# Replacements in a minibinder against the exodeoxyribonuclease 7 small subunit

The binder covers a surface formed mainly by helices of the exodeoxyribonuclease 7 small subunit, where leucines, valines and phenylalanines lie among charged, mostly acidic side chains. The binder has 91 residues and meets this surface chiefly through its first and third helices.

Target sequence: MSNDLDTSKLSFEQALNQLSELVAKLESGELPLEESVAAFETGVKLSRRCESLLDQADQRLQVLESGEDPE

Starting binder: SEEEEEEEEYREALRALRQARDEARRIRDSSPDPDSPRGRAANRFIRFVDQAERGPGLSAEELRRILIPQMIRFLNALRGVLRRRRARRAA

Here is the predicted structure of the unmutated complex.
Amino acid sequence: MSNDLDTSKLSFEQALNQLSELVAKLESGELPLEESVAAFETGVKLSRRCESLLDQADQRLQVLESGEDPE
Amino acid sequence: SEEEEEEEEYREALRALRQARDEARRIRDSSPDPDSPRGRAANRFIRFVDQAERGPGLSAEELRRILIPQMIRFLNALRGVLRRRRARRAA
């Protein structure tokens, strides 16, 4: 699918938008099975990128509220 | 031959089924809370694949026909979790 796409550089909104595009491609029914699995795997990676960004943001807010620094 | 093509399609479908299940397991195993919406979505998908694999000799076309919608369901569940978390942070 997007073999050259490096999810580690995407912003939250970029990754979420690309996940939505992959879902649309799967919904189209145009992908062969192996390409569908690749799109699924990329979609999972995009979701984990989004999750990581949200976790990092949540951790920084906790630090500001508690005065505790994360490692 | 036609038999060779059918056999290859079946092996492809089985590989796809197992690869997708492995990916869902990675999501579940990385979740700090198995009862989270993300963990529950992963477990639903894994159970689906387990049942499909145990079923009576499904054809490659049948596996493709049911697997893709379940992949879509799983990805949509993940999107929903992410959108809800985004909304909470914006509030």

Every structure and binding outcome here is a computed prediction, with no affinity measurement behind it. Each mutant is made from, and compared with, the best design so far, which is initially the starting binder.

## R to Q at position 26

What happens when glutamine replaces arginine in the binder's first helix?

Result: Predicted affinity is essentially unchanged. R26 only grazes the target's R48, while Q26 forms a hydrogen bond to it. Removing a positive charge beside another looks attractive but brings no clear gain, so R26 stays.

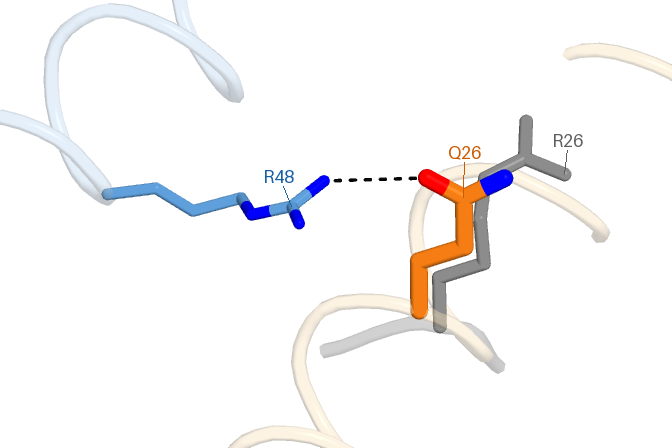
R to Q at position 26 near target R48, with the old side chain gray, the new one orange and target residues blue. These views use one predicted model apiece and draw its polar contacts as dashes; some don't hold up in repeat predictions, and the text doesn't count them.

## R to I at position 79

How does a branched hydrophobic side chain fare here in the third helix?

Result: The modelled interaction is about as strong as before. R79 rests against target L19 and S20 and hydrogen-bonds to S20. Isoleucine keeps only the L19 contact, which suggests the hydrogen bond is dispensable. The replacement is not kept.

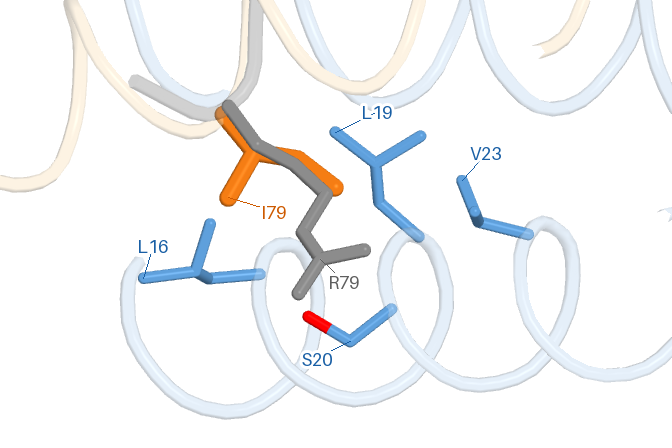
R to I at position 79, with target L16, L19, S20 and V23.

## E to K at position 23

What does reversing this charge in the first helix do?

Result: Predicted affinity decreases. E23 lies against target F40 and E41, so lysine might seem a better neighbor for the acidic E41. Yet K23 touches E41 without forming a salt bridge and loses F40. Elsewhere, binder R38 loses its packing against target E51, and R79 its hydrogen bond to S20. These losses may outweigh any relief of repulsion, and E23 stays.

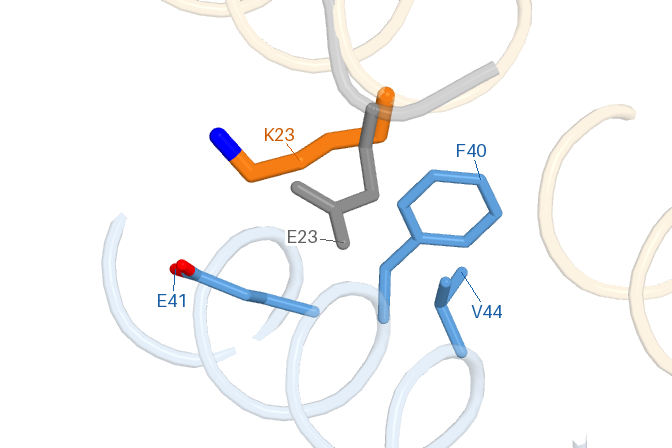
E to K at position 23, with target F40, E41 and V44.

## I to D at position 27

What follows from putting aspartate in place of this first-helix isoleucine?

Result: The mutant is a far poorer predicted binder. I27 sits against the target's V44, whereas with D27 the complex cannot be placed reliably, so its contacts are unknown. A short, charged side chain is probably costly to bury against valine. I27 is retained.

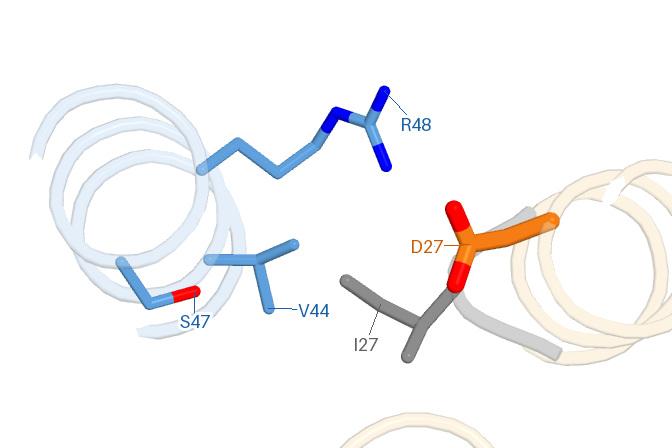
I to D at position 27, with the mutant laid onto the earlier design's pose beside target V44, S47 and R48.

## Q to R at position 19

What is the effect of a longer, positive side chain at this first-helix site?

Result: The mutant is predicted to bind more tightly. Q19 leans on target V37, and R19 preserves that contact while adding a salt bridge to target E41. Arginine seems suited to both tasks, with a hydrocarbon stem for the valine and a charged tip for the glutamate. This becomes the best design so far.

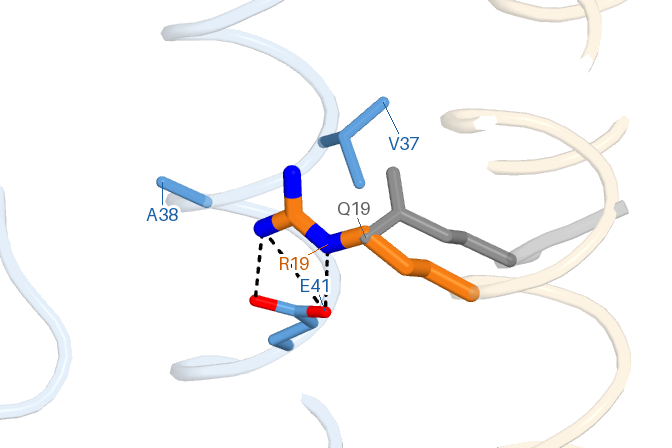
Q to R at position 19, with target V37, A38 and E41.

## R to E at position 64

Does the sign of this third-helix charge matter?

Result: Predicted affinity holds steady. Both R64 and E64 contact the target's L33, presumably through the nonpolar stretch that each side chain offers. R64 remains.

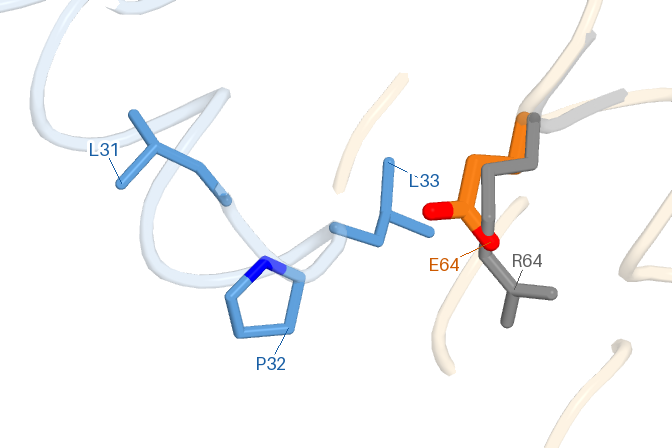
R to E at position 64, with target L31, P32 and L33.

## R to M at position 89

How does methionine do near the end of the third helix?

Result: This is neither a better nor a poorer predicted binder. R89 forms a salt bridge with target D58, while M89 settles against target L54 and A57. The nonpolar contact may simply offset the lost charge pair. The replacement is dropped.

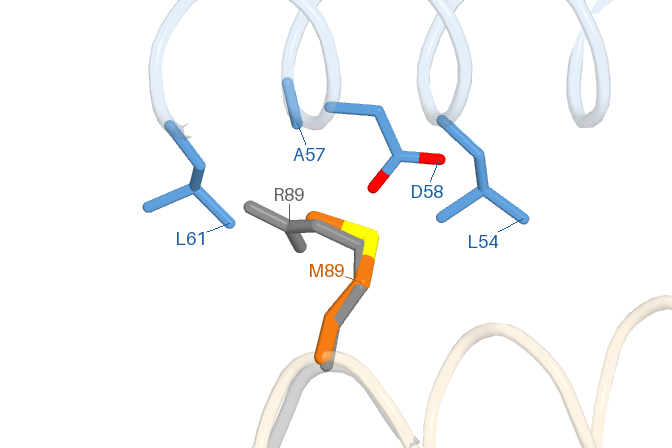
R to M at position 89, with target L54, A57, D58 and L61.

## R to N at position 19

What happens with a short, neutral amide at this first-helix site?

Result: The modelled interaction gets weaker. N19 only brushes target E41, giving up arginine's salt bridge to it and the contact with V37, probably for lack of both reach and charge. A new salt bridge between binder E23 and target R48 does not make up the difference. R19 stays.

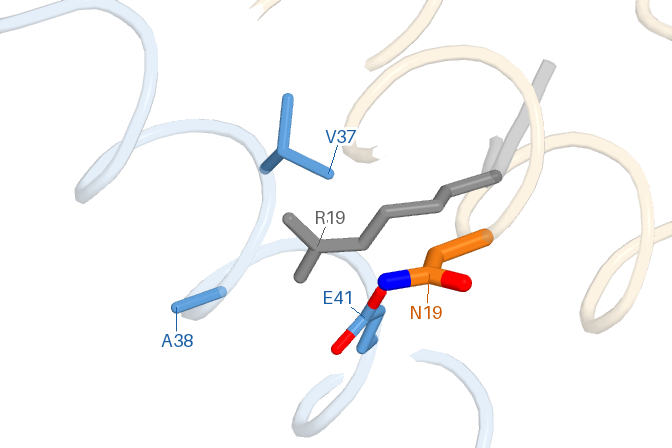
R to N at position 19, with target V37, A38 and E41.

## A to L at position 16

What does a larger hydrophobic side chain do here in the first helix?

Result: Predicted affinity increases. The binder's A16 touches target L33 and V37, and leucine keeps both while extending to E34. It likely fills space that alanine leaves open, burying more nonpolar surface. The best design so far now carries both L16 and R19.

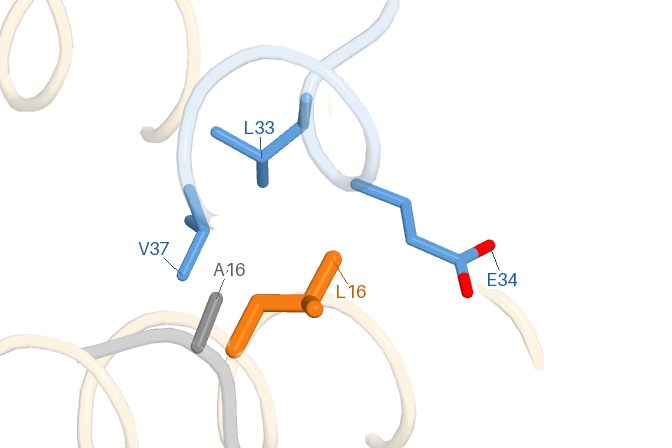
A to L at position 16, with target L33, E34 and V37.

## L to G at position 16

And what if the same position has no side chain?

Result: The mutant is predicted to bind much more weakly. G16 loses target L33 and E34 and hardly reaches V37. Binder A13 and L63 now meet L33, and E12 meets E34, but R19 slips off V37 and E23 no longer rests against E41. Lost bulk is a likely cause, and glycine may also destabilize the helix. Leucine is retained.

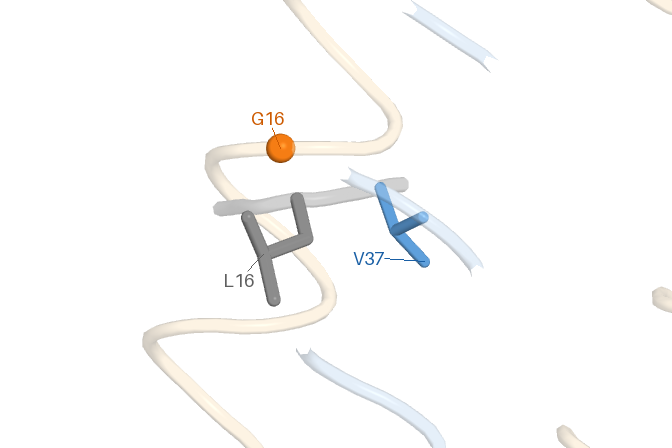
L to G at position 16, with the old binder laid onto the new pose beside target V37.

## Q to L at position 70

What comes of exchanging a polar side chain for leucine in the third helix?

Result: Predicted affinity decreases sharply. Neither Q70 nor L70 makes lasting contact with the target, so local contacts do not explain this. Elsewhere, binder L16 loses target L33 and R19 loses V37, while binder E12, A13 and E23 gain contacts with target E34, L33 and R48, respectively. An indirect shift of the first helix is one possible reading. Q70 stays.

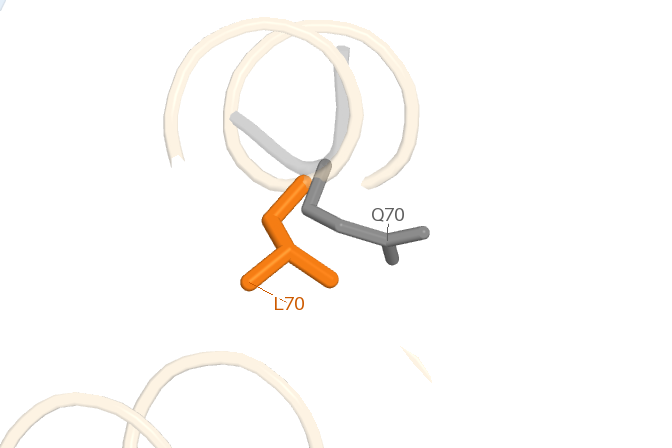
Q to L at position 70, with no target residue close enough to be drawn.

## R to Q at position 89

How does a neutral, polar side chain fare near the binder's end?

Result: The mutant is predicted to bind about as tightly. In the best design so far, R89 lies against target A57. Q89 instead hydrogen-bonds to target D58 and the backbone of L54. As with methionine, different contacts give a similar outcome, and R89 remains.

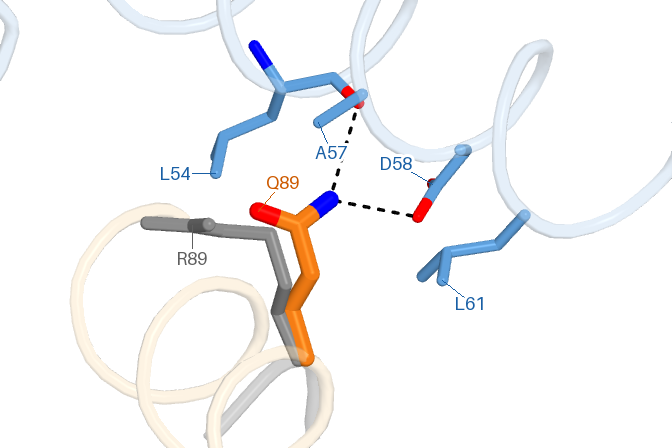
R to Q at position 89, with target L54, A57, D58 and L61.

## P to V at position 32

What happens when valine replaces proline in the loop after the first helix?

Result: The modelled interaction shows no clear change. Neither residue engages the target consistently. Binder R64 gains a hydrogen bond to the backbone of target L31, without evident benefit, so P32 is kept.

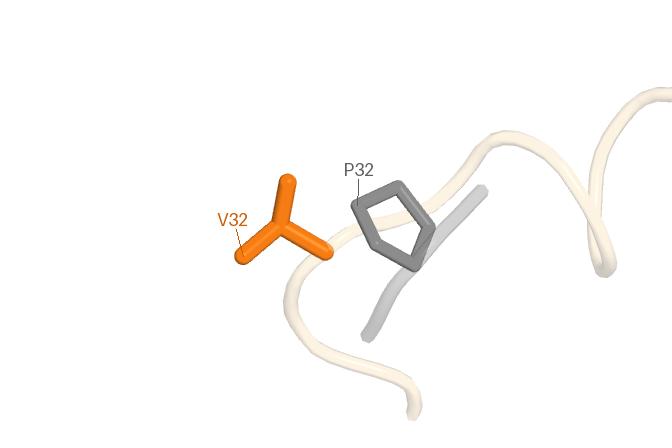
P to V at position 32, with no target residue near enough to be shown.

## R to A at position 26

What does trimming this first-helix side chain to a methyl group do?

Result: Predicted affinity stays level. Like arginine, alanine makes only glancing contact with target R48. Together with the glutamine mutant, this suggests that the position contributes little. R26 is left in place.

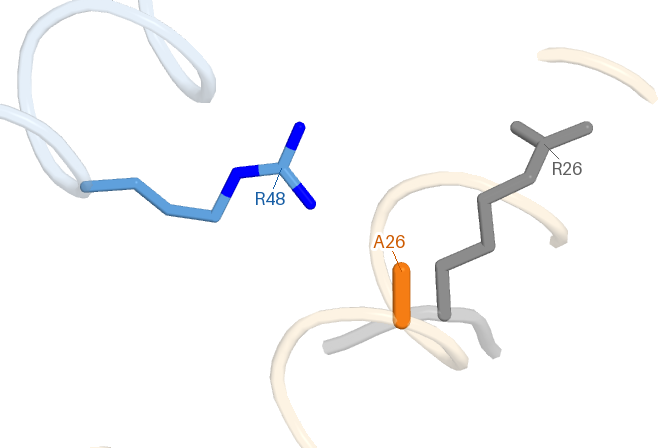
R to A at position 26, with target R48.

## R to I at position 79, with L16 and R19 present

How does this third-helix replacement behave in the updated binder?

Result: Again, predicted affinity hardly moves. I79 gives up target S20 and its hydrogen bond, keeps target L19 and reaches target L16. Binder E23 also loses contact with V44. The gains and losses appear to balance, and R79 stays.

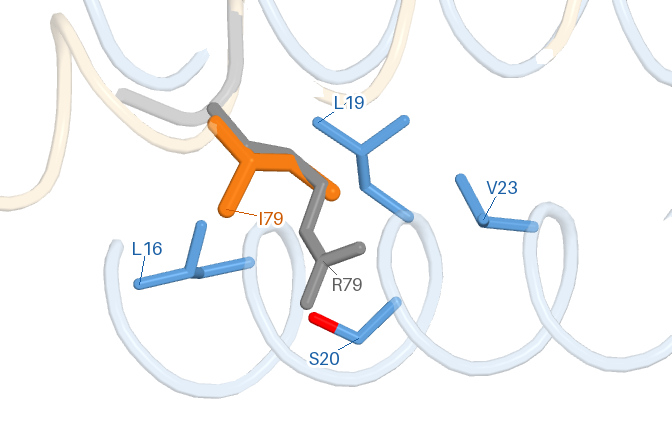
R to I at position 79 in the updated binder, with target L16, L19, S20 and V23.

## R to H at position 19

What is the effect of a histidine ring at this first-helix site?

Result: This mutant is a poorer predicted binder. H19 touches and hydrogen-bonds to target E41, but the salt bridge and the V37 contact are gone. Binder R26 also comes close to the like-charged target R48. Shorter and usually neutral, histidine seems unable to do both of arginine's jobs, so R19 is retained.

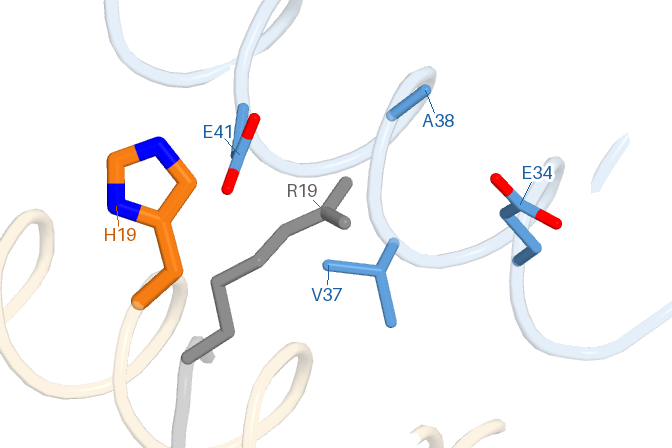
R to H at position 19, with target E34, V37, A38 and E41.

## R to M at position 79

How does a flexible hydrophobic side chain do at this third-helix site?

Result: The modelled interaction is comparable in strength. M79 keeps target L19 and S20 and adds V23, but lacks the hydrogen bond to S20. Binder E23 also moves away from target E41. As with isoleucine, nonpolar contact appears sufficient without being an advantage. R79 remains.

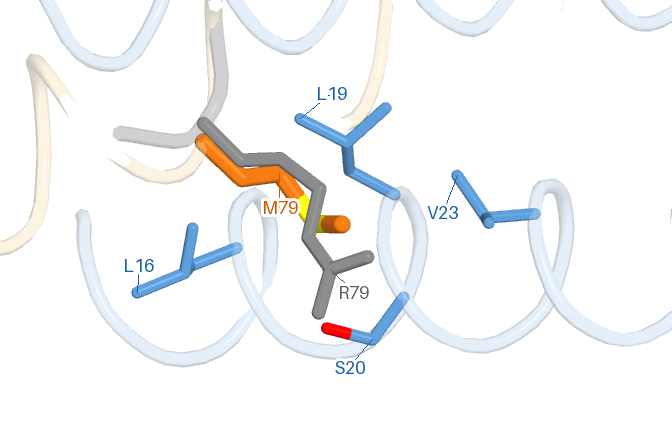
R to M at position 79, with target L16, L19, S20 and V23.

## V to I at position 81

What does an extra carbon do here in the third helix?

Result: It makes no clear difference to predicted affinity. Valine and isoleucine both just skim target E51, so the added bulk apparently finds little to cover. V81 stays.

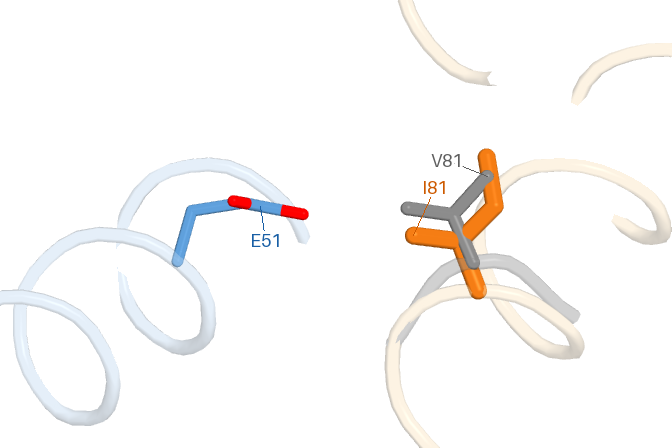
V to I at position 81, with target E51.

## L to M at position 67

What follows from exchanging one hydrophobic side chain for another in the third helix?

Result: The mutant is an equally good predicted binder, or nearly so. L67 and M67 both rest on target L33, which seems to accept either shape. Binder E23 loses its V44 contact at no evident cost. L67 is kept.

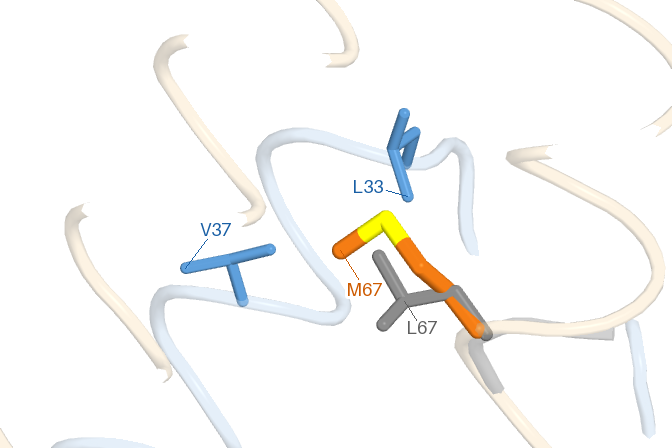
L to M at position 67, with target L33 and V37.

## The final design

The overall best design carries Q to R at position 19 and A to L at position 16. It is predicted to bind more tightly than the starting binder, and its interface is modelled with confidence.

Final binder: SEEEEEEEEYREALRLLRRARDEARRIRDSSPDPDSPRGRAANRFIRFVDQAERGPGLSAEELRRILIPQMIRFLNALRGVLRRRRARRAA

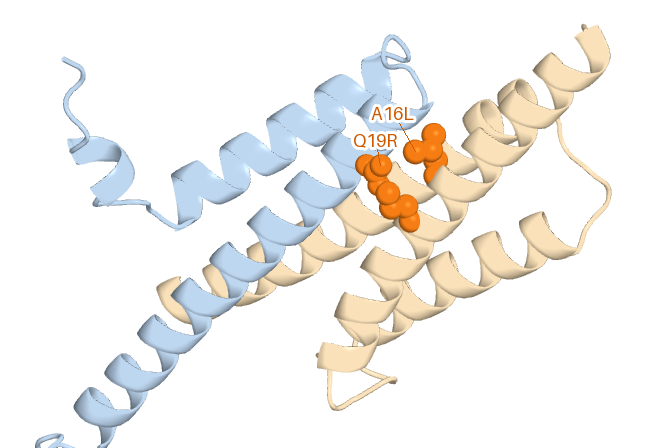
The whole final complex, with the target pale blue, the binder pale orange and the side chains that differ from the start as orange spheres.

## What does this target want from a binder?

In the first helix, the predictions favor a bulky hydrophobic residue at position 16, where leucine covers target L33 and V37. At position 19 they favor a long, positive side chain that spans target V37 and E41, with arginine ahead of glutamine, asparagine and histidine. Position 27 appears to need a nonpolar side chain against target V44.

The third helix supplies much of the remaining modelled interface. Binder I68, M71, I72, F74, L75, L78 and L82 cover a largely nonpolar strip that includes target L16, L19, V23, L26 and F40. Binder R38, in the second helix, joins R85 and R86 in pairing with the target's acidic E51, D55, D58 and E13. None of these binder positions is varied, so their roles are inferred from contacts alone.

Binder positions 26, 32, 64, 67, 79, 81 and 89 tolerate the replacements tried, and new hydrogen bonds or nonpolar contacts there bring no clear predicted gain. The predictions strongly disfavor glycine at 16, aspartate at 27 and leucine at 70, even though position 70 lies off the contact surface. They also disfavor lysine at 23, despite the neighboring target glutamate.